Client: The target is a Toprim domain-containing protein from Novosphingobium: MGDPRGSVVQLGAPASDTMNLAEGFEDAESAIVLNNLSGCAAVCGVERYASIFIPDHVRRVVIYSQHGRAAADAIERGSENLTANGRALEIVSPPPRCDWNDALMAKLKARA
The starting nanobody, numbered sequentially along the chain, is: QVQLVESGGGLVQAGDSLRLSCAASGLTISKYVMGWFRQAPGREREFVASIYKNIIHTYGTDSVKGRFAISRDNAKNTMYLQMNSLKPEDTAVYYCAAKRYYSYDDNYDYWGQGTQVTVSS

Predicted starting complex, target first:
């Protein structure tokens, strides 16, 4: 019986030993497209980094984070959970002065 | 006193690789946020990557994405920046820096003197 607050919403296919995370659905979709990921899971609230369930086979967590103090502070507060069992944690931010969705929308317009 | 000394810079050709080193004394790198920054002439200094415990932070920009990797060797008290597929736009002075706390801002307490990387086409 799982705690709904510990669950994430997987978009696309999970990687085998890497868990790609983002704050929300739009962030996860944008991260997949812009970074050519097989998939990314939305945590649906940055405070949940401290409590999400990470399967034991995962050795590496990558967060496609937004800019800003709130996101950075939330990752710091959740870092014990994210790096438990010696897991590596990587944080990838979007280009300066934009969020992941801004970058995707700009790319989609350029392709038209 | 804390001292950070960068090395490994030089003149290389586009497509080459370089590994920069930052040897630390007066602090234990495993207890600090260690970072790499770079500054090209006439440009603002920009963040490249940081490492703190098991946490690595980068920007997902096309300029360095997937080409640069930060790492450290705690036994040698040394941080590294592996730079692959170098481009002329990577030409800059590269600095290592250290701060006591993981925080959002780029307010680092200690800075090295810098090492020049020059990439010719």
């Amino acid at each position: 019986m799982g705690d709904p607050r510990g669950s994430v919403v997987q978009l696309g296919a999970p990687a085998s030993d890497t868990m790609n995370l983002a704050e929300g659905f739009e962030d996860a979709e944008s991260a997949i497209v812009l970074n050519n990921l097989s998939g990314c899971a939305a945590v649906c609230g940055v405070e949940r980094y401290a409590s999400i369930f990470i399967p034991d086979h995962v050795r590496r967590v990558v967060i496609y984070s937004q800019h800003g103090r709130a996101a950075a502070d939330a990752i710091e507060r959740g870092s014990e959970n994210l790096t438990a069992n010696g897991r590596a944690l990587e944080i990838v931010s979007p280009p300066p002065r934009c969020d992941w969705n801004d970058a995707l929308m700009a790319k989609l317009k350029a392709r038209a | 006193q804390v001292q950070l000394v960068e090395s490994g810079g030089g003149l290389v050709q586009a497509g080459d690789s370089l590994r920069l080193s930052c040897a630390a004394s007066g602090l234990t790198i495993s207890k600090y946020v260690m970072g790499w920054f770079r500054q090209a002439p006439g440009r603002e200094r920009e963040f490249v990557a940081s490492i703190y415990k098991n946490i690595i932070h980068t920007y997902g920009t096309d300029s360095v994405k997937g080409r640069f990797a930060i790492s450290r060797d705690n036994a040698k008290n040394t941080m590294y920046l592996q730079m692959n597929s170098l481009k002329p736009e990577d030409t800059a002075v590269y600095y290592c820096a250290a701060k006591r706390y993981y925080s959002y801002d780029d307010n680092y307490d200690y800075w090295g003197q810098g090492t020049q990387v020059t990439v010719s086409s």

Consultant: All the structures and binding effects discussed here are computed predictions, and none is a measurement.

Client: The first candidate combines N54G and H57E in the binder's CDR2. How does it fare?

Consultant: It scores below the starting design. Originally, N54 rests against target T83, while H57 lies against target I91 and hydrogen-bonds to S93. The candidate has no reliable modelled pose, and the two mutations' effects cannot be separated.

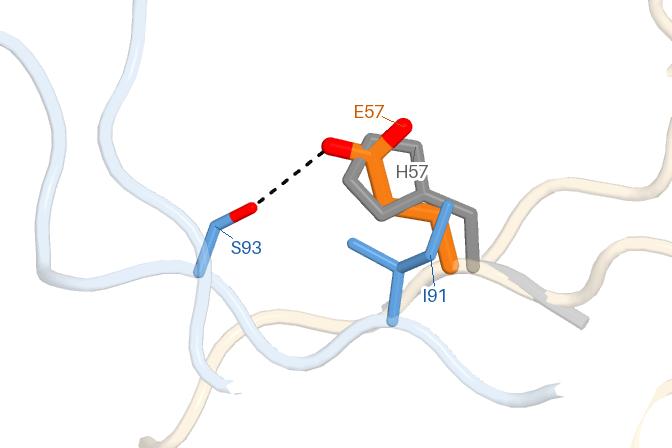
H57E near target I91 and S93, with the old side chain gray, the new one orange and target residues blue. Each close-up shows one of several predicted models, with close polar atoms joined by dashes; the discussion ignores those that don't recur across predictions.

Client: What about I55L, also in CDR2?

Consultant: It is inferior by the score. I55 touches L89 and I91 on a target strand. Leucine is just as hydrophobic but branches differently, so shape may matter, though the pose is too uncertain to tell.

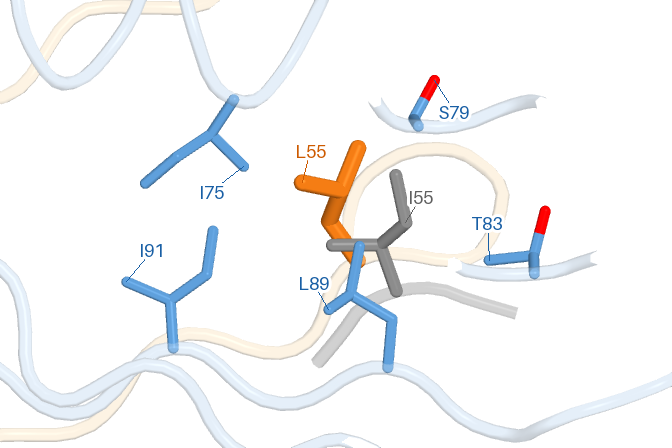
I55L with target I75, S79, T83, L89 and I91.

Client: And H57V on its own?

Consultant: The modelled interaction gets weaker. Valine's side chain cannot make histidine's hydrogen bond to target S93. That is a plausible cause, but no dependable pose emerges to confirm it.

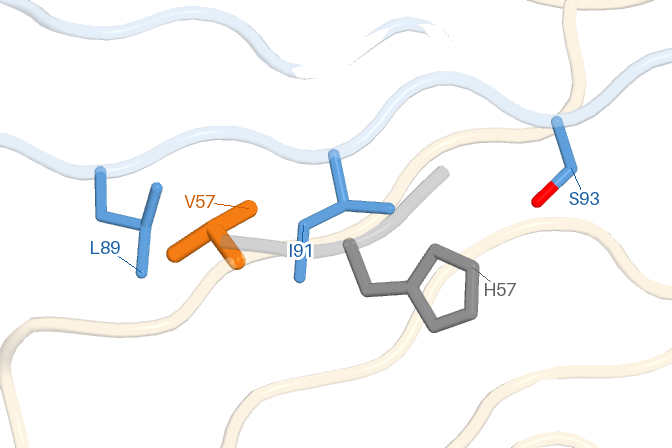
H57V with target L89, I91 and S93.

Client: How does I55S do?

Consultant: It is predicted to be harmful. Small, polar serine would probably cover target L89 and I91 poorly, although the binder's placement is unresolved. The starting design remains the current lead.

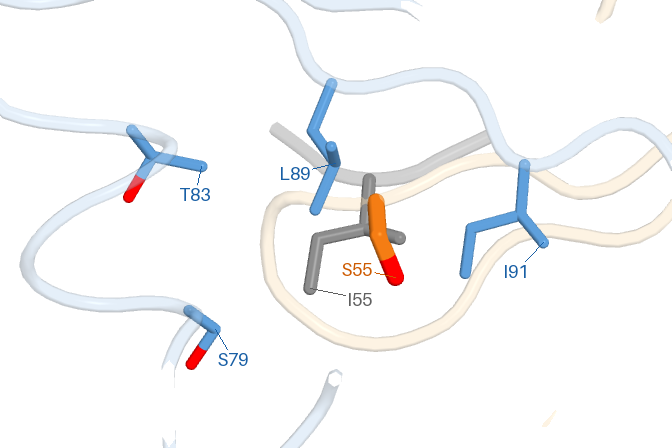
I55S with target S79, T83, L89 and I91.

Client: What does Y104Q do in CDR3?

Consultant: It scores about level with the current lead and is not kept. Tyrosine lies against target G68, R69 and A72, whereas glutamine only grazes the area around S65 to G68, A72 and S93. This suggests the tyrosine contributes little as it sits.

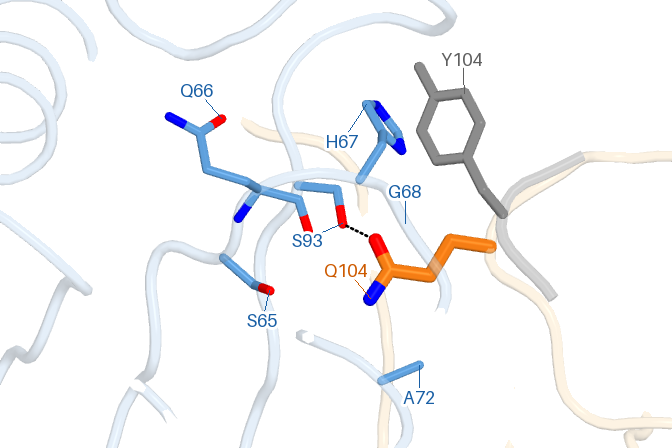
Y104Q near target S65, Q66, H67, G68, A72 and S93, with the old binder overlaid on the new pose.

Client: Suppose I55V and H57G go in together?

Consultant: That candidate scores far below the current lead. Both side chains facing target I91 shrink, and the one bonding to S93 disappears. With no trustworthy pose, the loss cannot be apportioned between them.

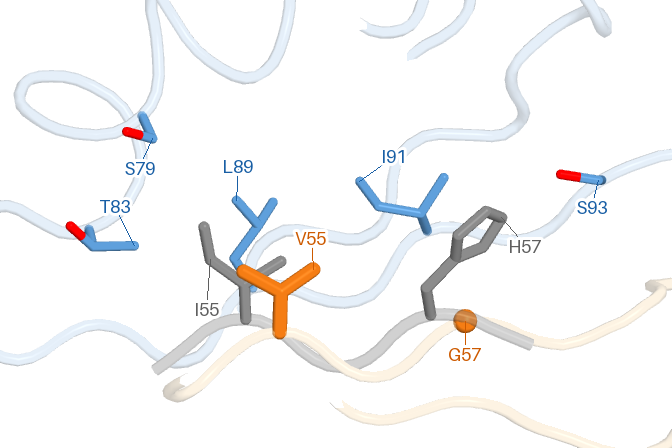
I55V and H57G with target S79, T83, L89, I91 and S93.

Client: What happens with Y104F?

Consultant: The modelled interaction gets much stronger, making this the current lead. The ring trades target G68 and R69 for S65, H67, A71, I75 and I91, while keeping A72. Without its hydroxyl, it probably settles more easily into this largely nonpolar patch between helix and strand. Binder Y52 also gains packing and a hydrogen bond with target E76, and binder T61 meets target P95.

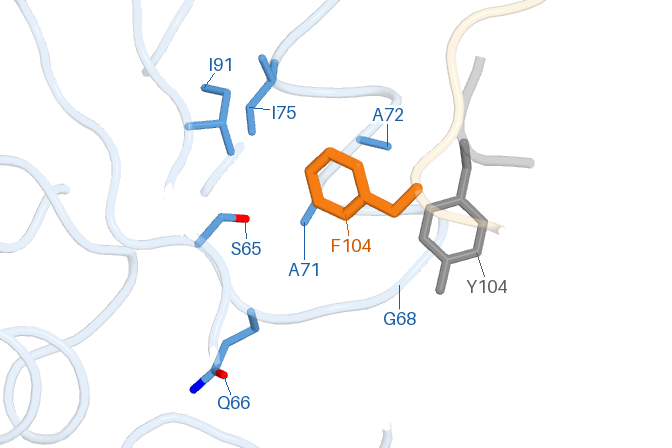
Y104F with target S65, Q66, G68, A71, A72, I75 and I91.

Client: With F104 in place, what about I55M?

Consultant: It is predicted to be harmless, without a gain, so I55 stays. Methionine keeps isoleucine's contacts with target S79, L89 and I91 and reaches E76, while binder T61 loses target P95. Its flexible chain may adapt to this surface in a way leucine's could not in the starting design.

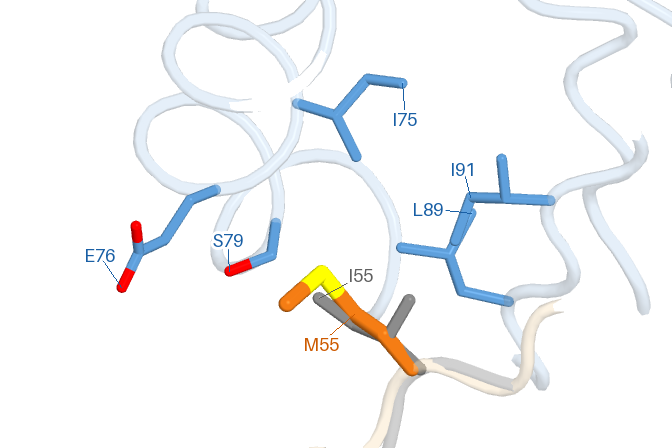
I55M with target I75, E76, S79, L89 and I91.

Client: And F104G?

Consultant: It is far inferior by the score. Glycine vacates the patch the ring fills and only brushes target G68 and A72. Binder Y52 also loses target E76, and new packing between binder K65 and target N35 evidently cannot compensate.

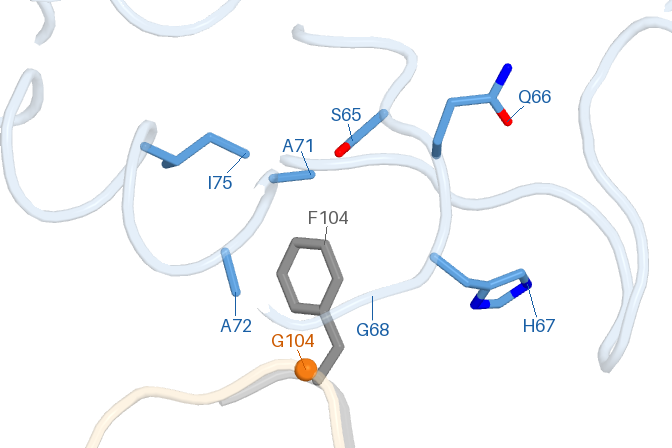
F104G with target S65, Q66, H67, G68, A71, A72 and I75.

Client: How about H57N with F104Y?

Consultant: The pair is predicted to be very harmful, and its pose is uncertain. Restoring tyrosine reverses the earlier gain, which could explain much of the drop. Asparagine's own effect beside target I91 and S93 remains unknown.

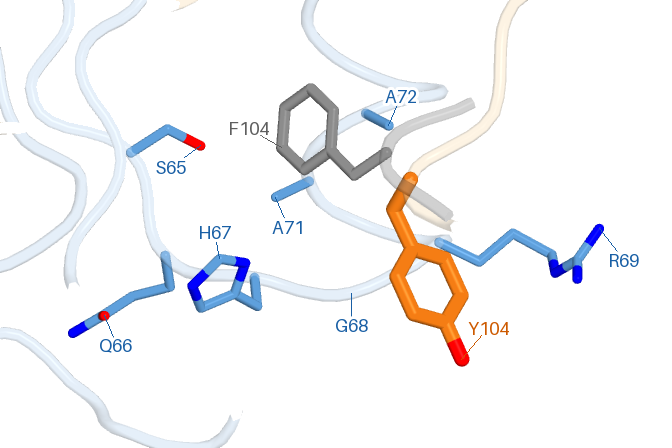
F104Y with target S65, Q66, H67, G68, R69, A71 and A72.

Client: What comes of Y102K in CDR3?

Consultant: The modelled interaction gets much weaker. Y102 lies against A72 and E76 on the target helix, while lysine finds no lasting partner despite the nearby acid. Binder Y101 moves onto E76, but binder Y52 loses it, and F104 loses target S65. The ring at 102 may help hold these neighbours in place.

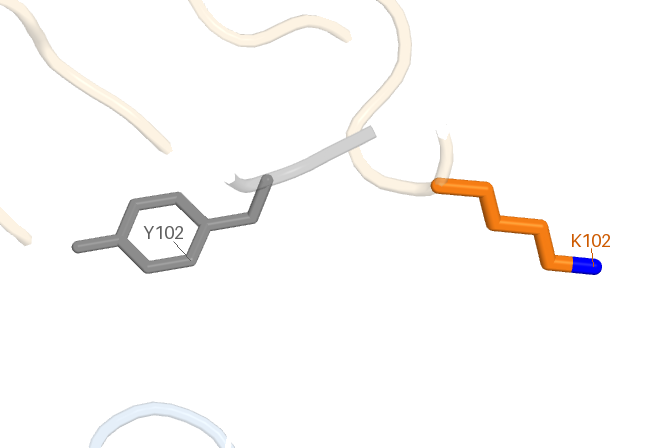
Y102K, with the old binder overlaid on the new pose and no target residue near enough to draw.

Client: What does H57R do?

Consultant: It is superior by the score and becomes the current lead. Arginine keeps histidine's packing against target I91 and its hydrogen bond to S93, and binder Y59 gains target P94. A long chain with a hydrogen-bonding tip seems to suit the spot, though such similar contacts only partly explain the gain.

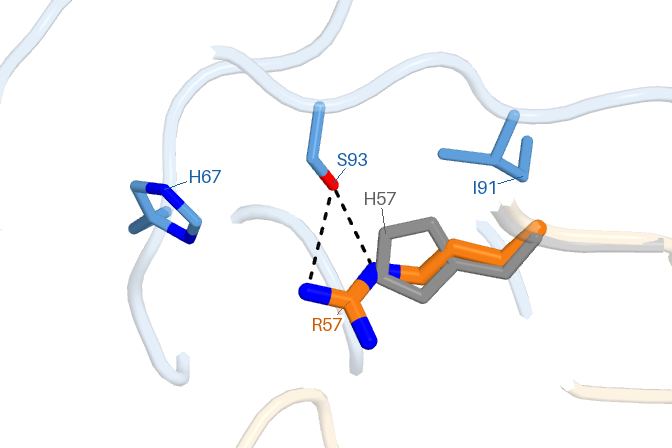
H57R with target H67, I91 and S93.

Client: Consider Y59F in CDR2 with S103F in CDR3.

Consultant: Together they score far below the current lead. F59 keeps tyrosine's contacts with target S93, P94 and P96. Binder S103 only skims target A72, whereas F103 presses against R69, and binder F104 loses target S65. The extra bulk may disturb CDR3, but neither mutation is isolated.

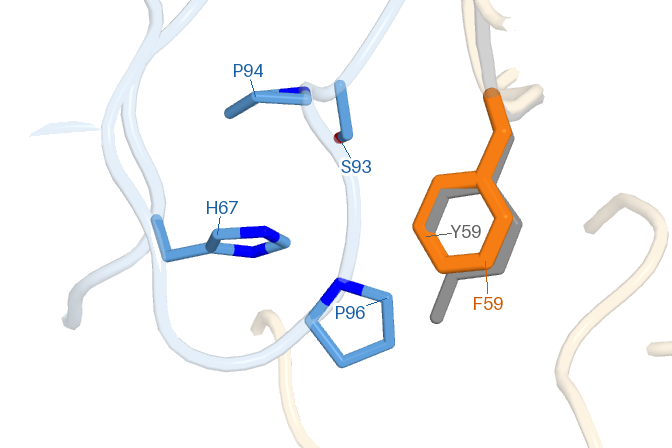
Y59F with target H67, S93, P94 and P96.

Client: And Y59S with Y101R?

Consultant: The pair is predicted to be helpful, and both carry forward into the current lead. The contacts do not readily explain why. S59 gives up tyrosine's packing and only grazes target S93. R101 replaces a tyrosine with no stable contact, yet sits near the like-charged target R69. Binder K65 gains a hydrogen bond to the backbone of target L34, while F104 loses target I91. Neither mutation can be credited alone.

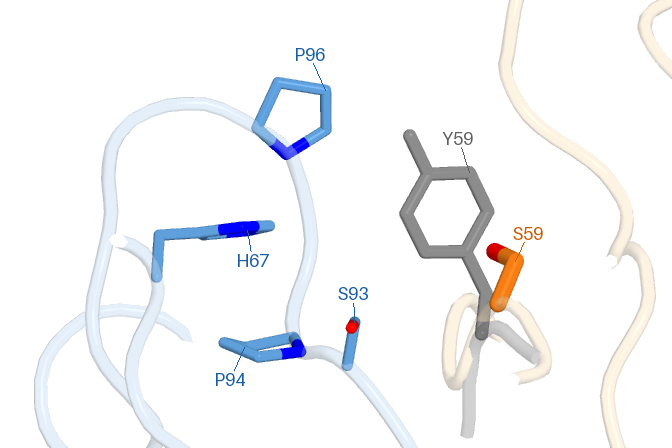
Y59S with target H67, S93, P94 and P96.

Client: What about Y52F in CDR2?

Consultant: The modelled interaction is essentially unchanged, so Y52 stays. Phenylalanine loses the hydrogen bond to target E76 and most of the packing there, suggesting that this contact is dispensable in the current lead.

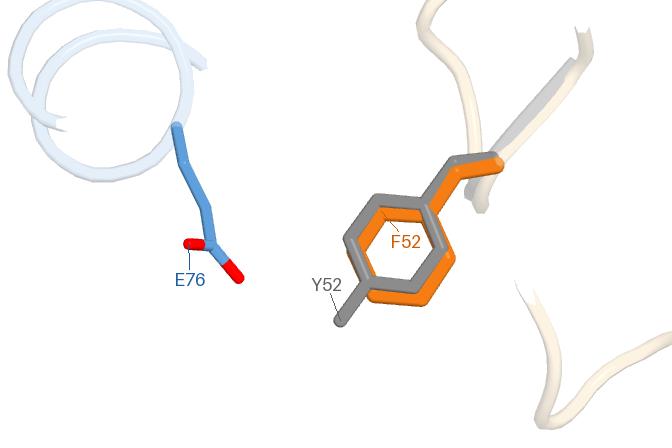
Y52F with target E76.

Client: And Y52F together with R57K?

Consultant: That candidate is far inferior by the score. F52 again only skims target E76. K57 still lies against target I91 but lacks arginine's hydrogen bond to S93, and binder F104 loses target S65. Since Y52F alone is neutral, R57K is the likely cause, at least in this combination. Positive charge alone is apparently not enough.

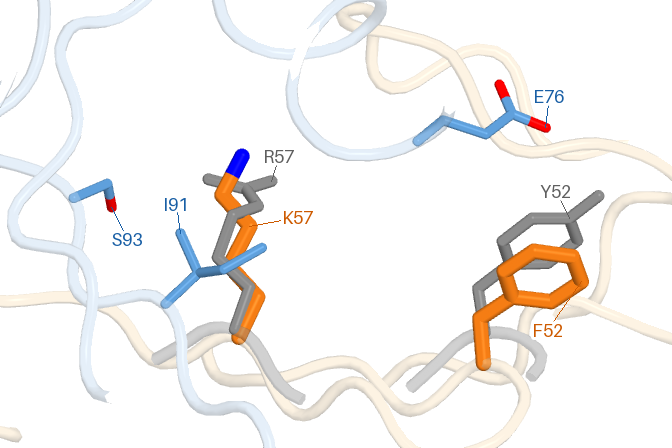
R57K and Y52F with target E76, I91 and S93.

Client: How do I56R and R101W fare?

Consultant: The modelled interaction gets much weaker. Binder residue 56 keeps its backbone hydrogen bonds to target L89 and I91. W101 removes the like charge near target R69 but makes no lasting contact, and binder F104 loses target S65 and I75. That loosened packing may matter, though either mutation could be responsible.

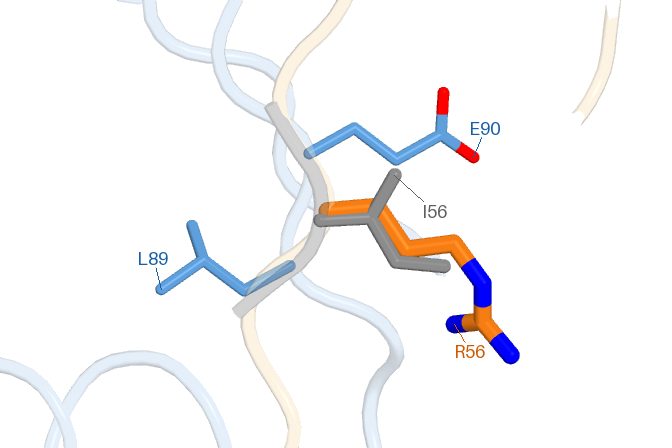
I56R with target L89 and E90.

Client: Which design is best overall?

Consultant: The one carrying H57R, Y59S, Y101R and Y104F, which scores far above the start and has a confidently predicted interface.
Its sequence is: QVQLVESGGGLVQAGDSLRLSCAASGLTISKYVMGWFRQAPGREREFVASIYKNIIRTSGTDSVKGRFAISRDNAKNTMYLQMNSLKPEDTAVYYCAAKRRYSFDDNYDYWGQGTQVTVSS

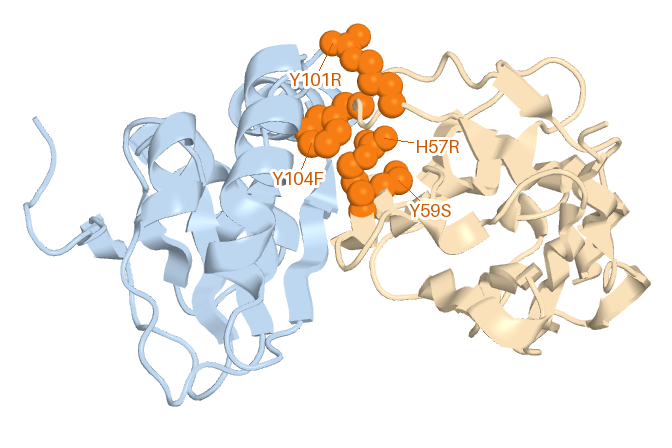
The final complex, with the target pale blue, the binder pale orange and side chains that differ from the start as orange spheres.

Client: So what does this target want from a binder?

Consultant: The predictions favor backbone pairing of binder I56, T58 and G60 with the target strand at L89, I91 and S93. Beside that, they favor isoleucine or methionine at binder 55 to cover target L89 and I91, and arginine at 57, ahead of histidine, to lie against I91 and bond to S93.

In CDR3, they favor phenylalanine at 104 against target S65, H67, A71, A72 and I75, and keeping tyrosine at 102 against A72 and E76. The binder's framework adds contacts, with T61 on target P95, D62 in a salt bridge to K107, and K65 bonded to L34. The hydroxyl of binder Y52 looks optional, and S59 and R101 are supported only as a pair.

They disfavor leucine or serine at binder 55, side chains at 57 that cannot bond to target S93, lysine at 102, and glycine or tyrosine in place of F104.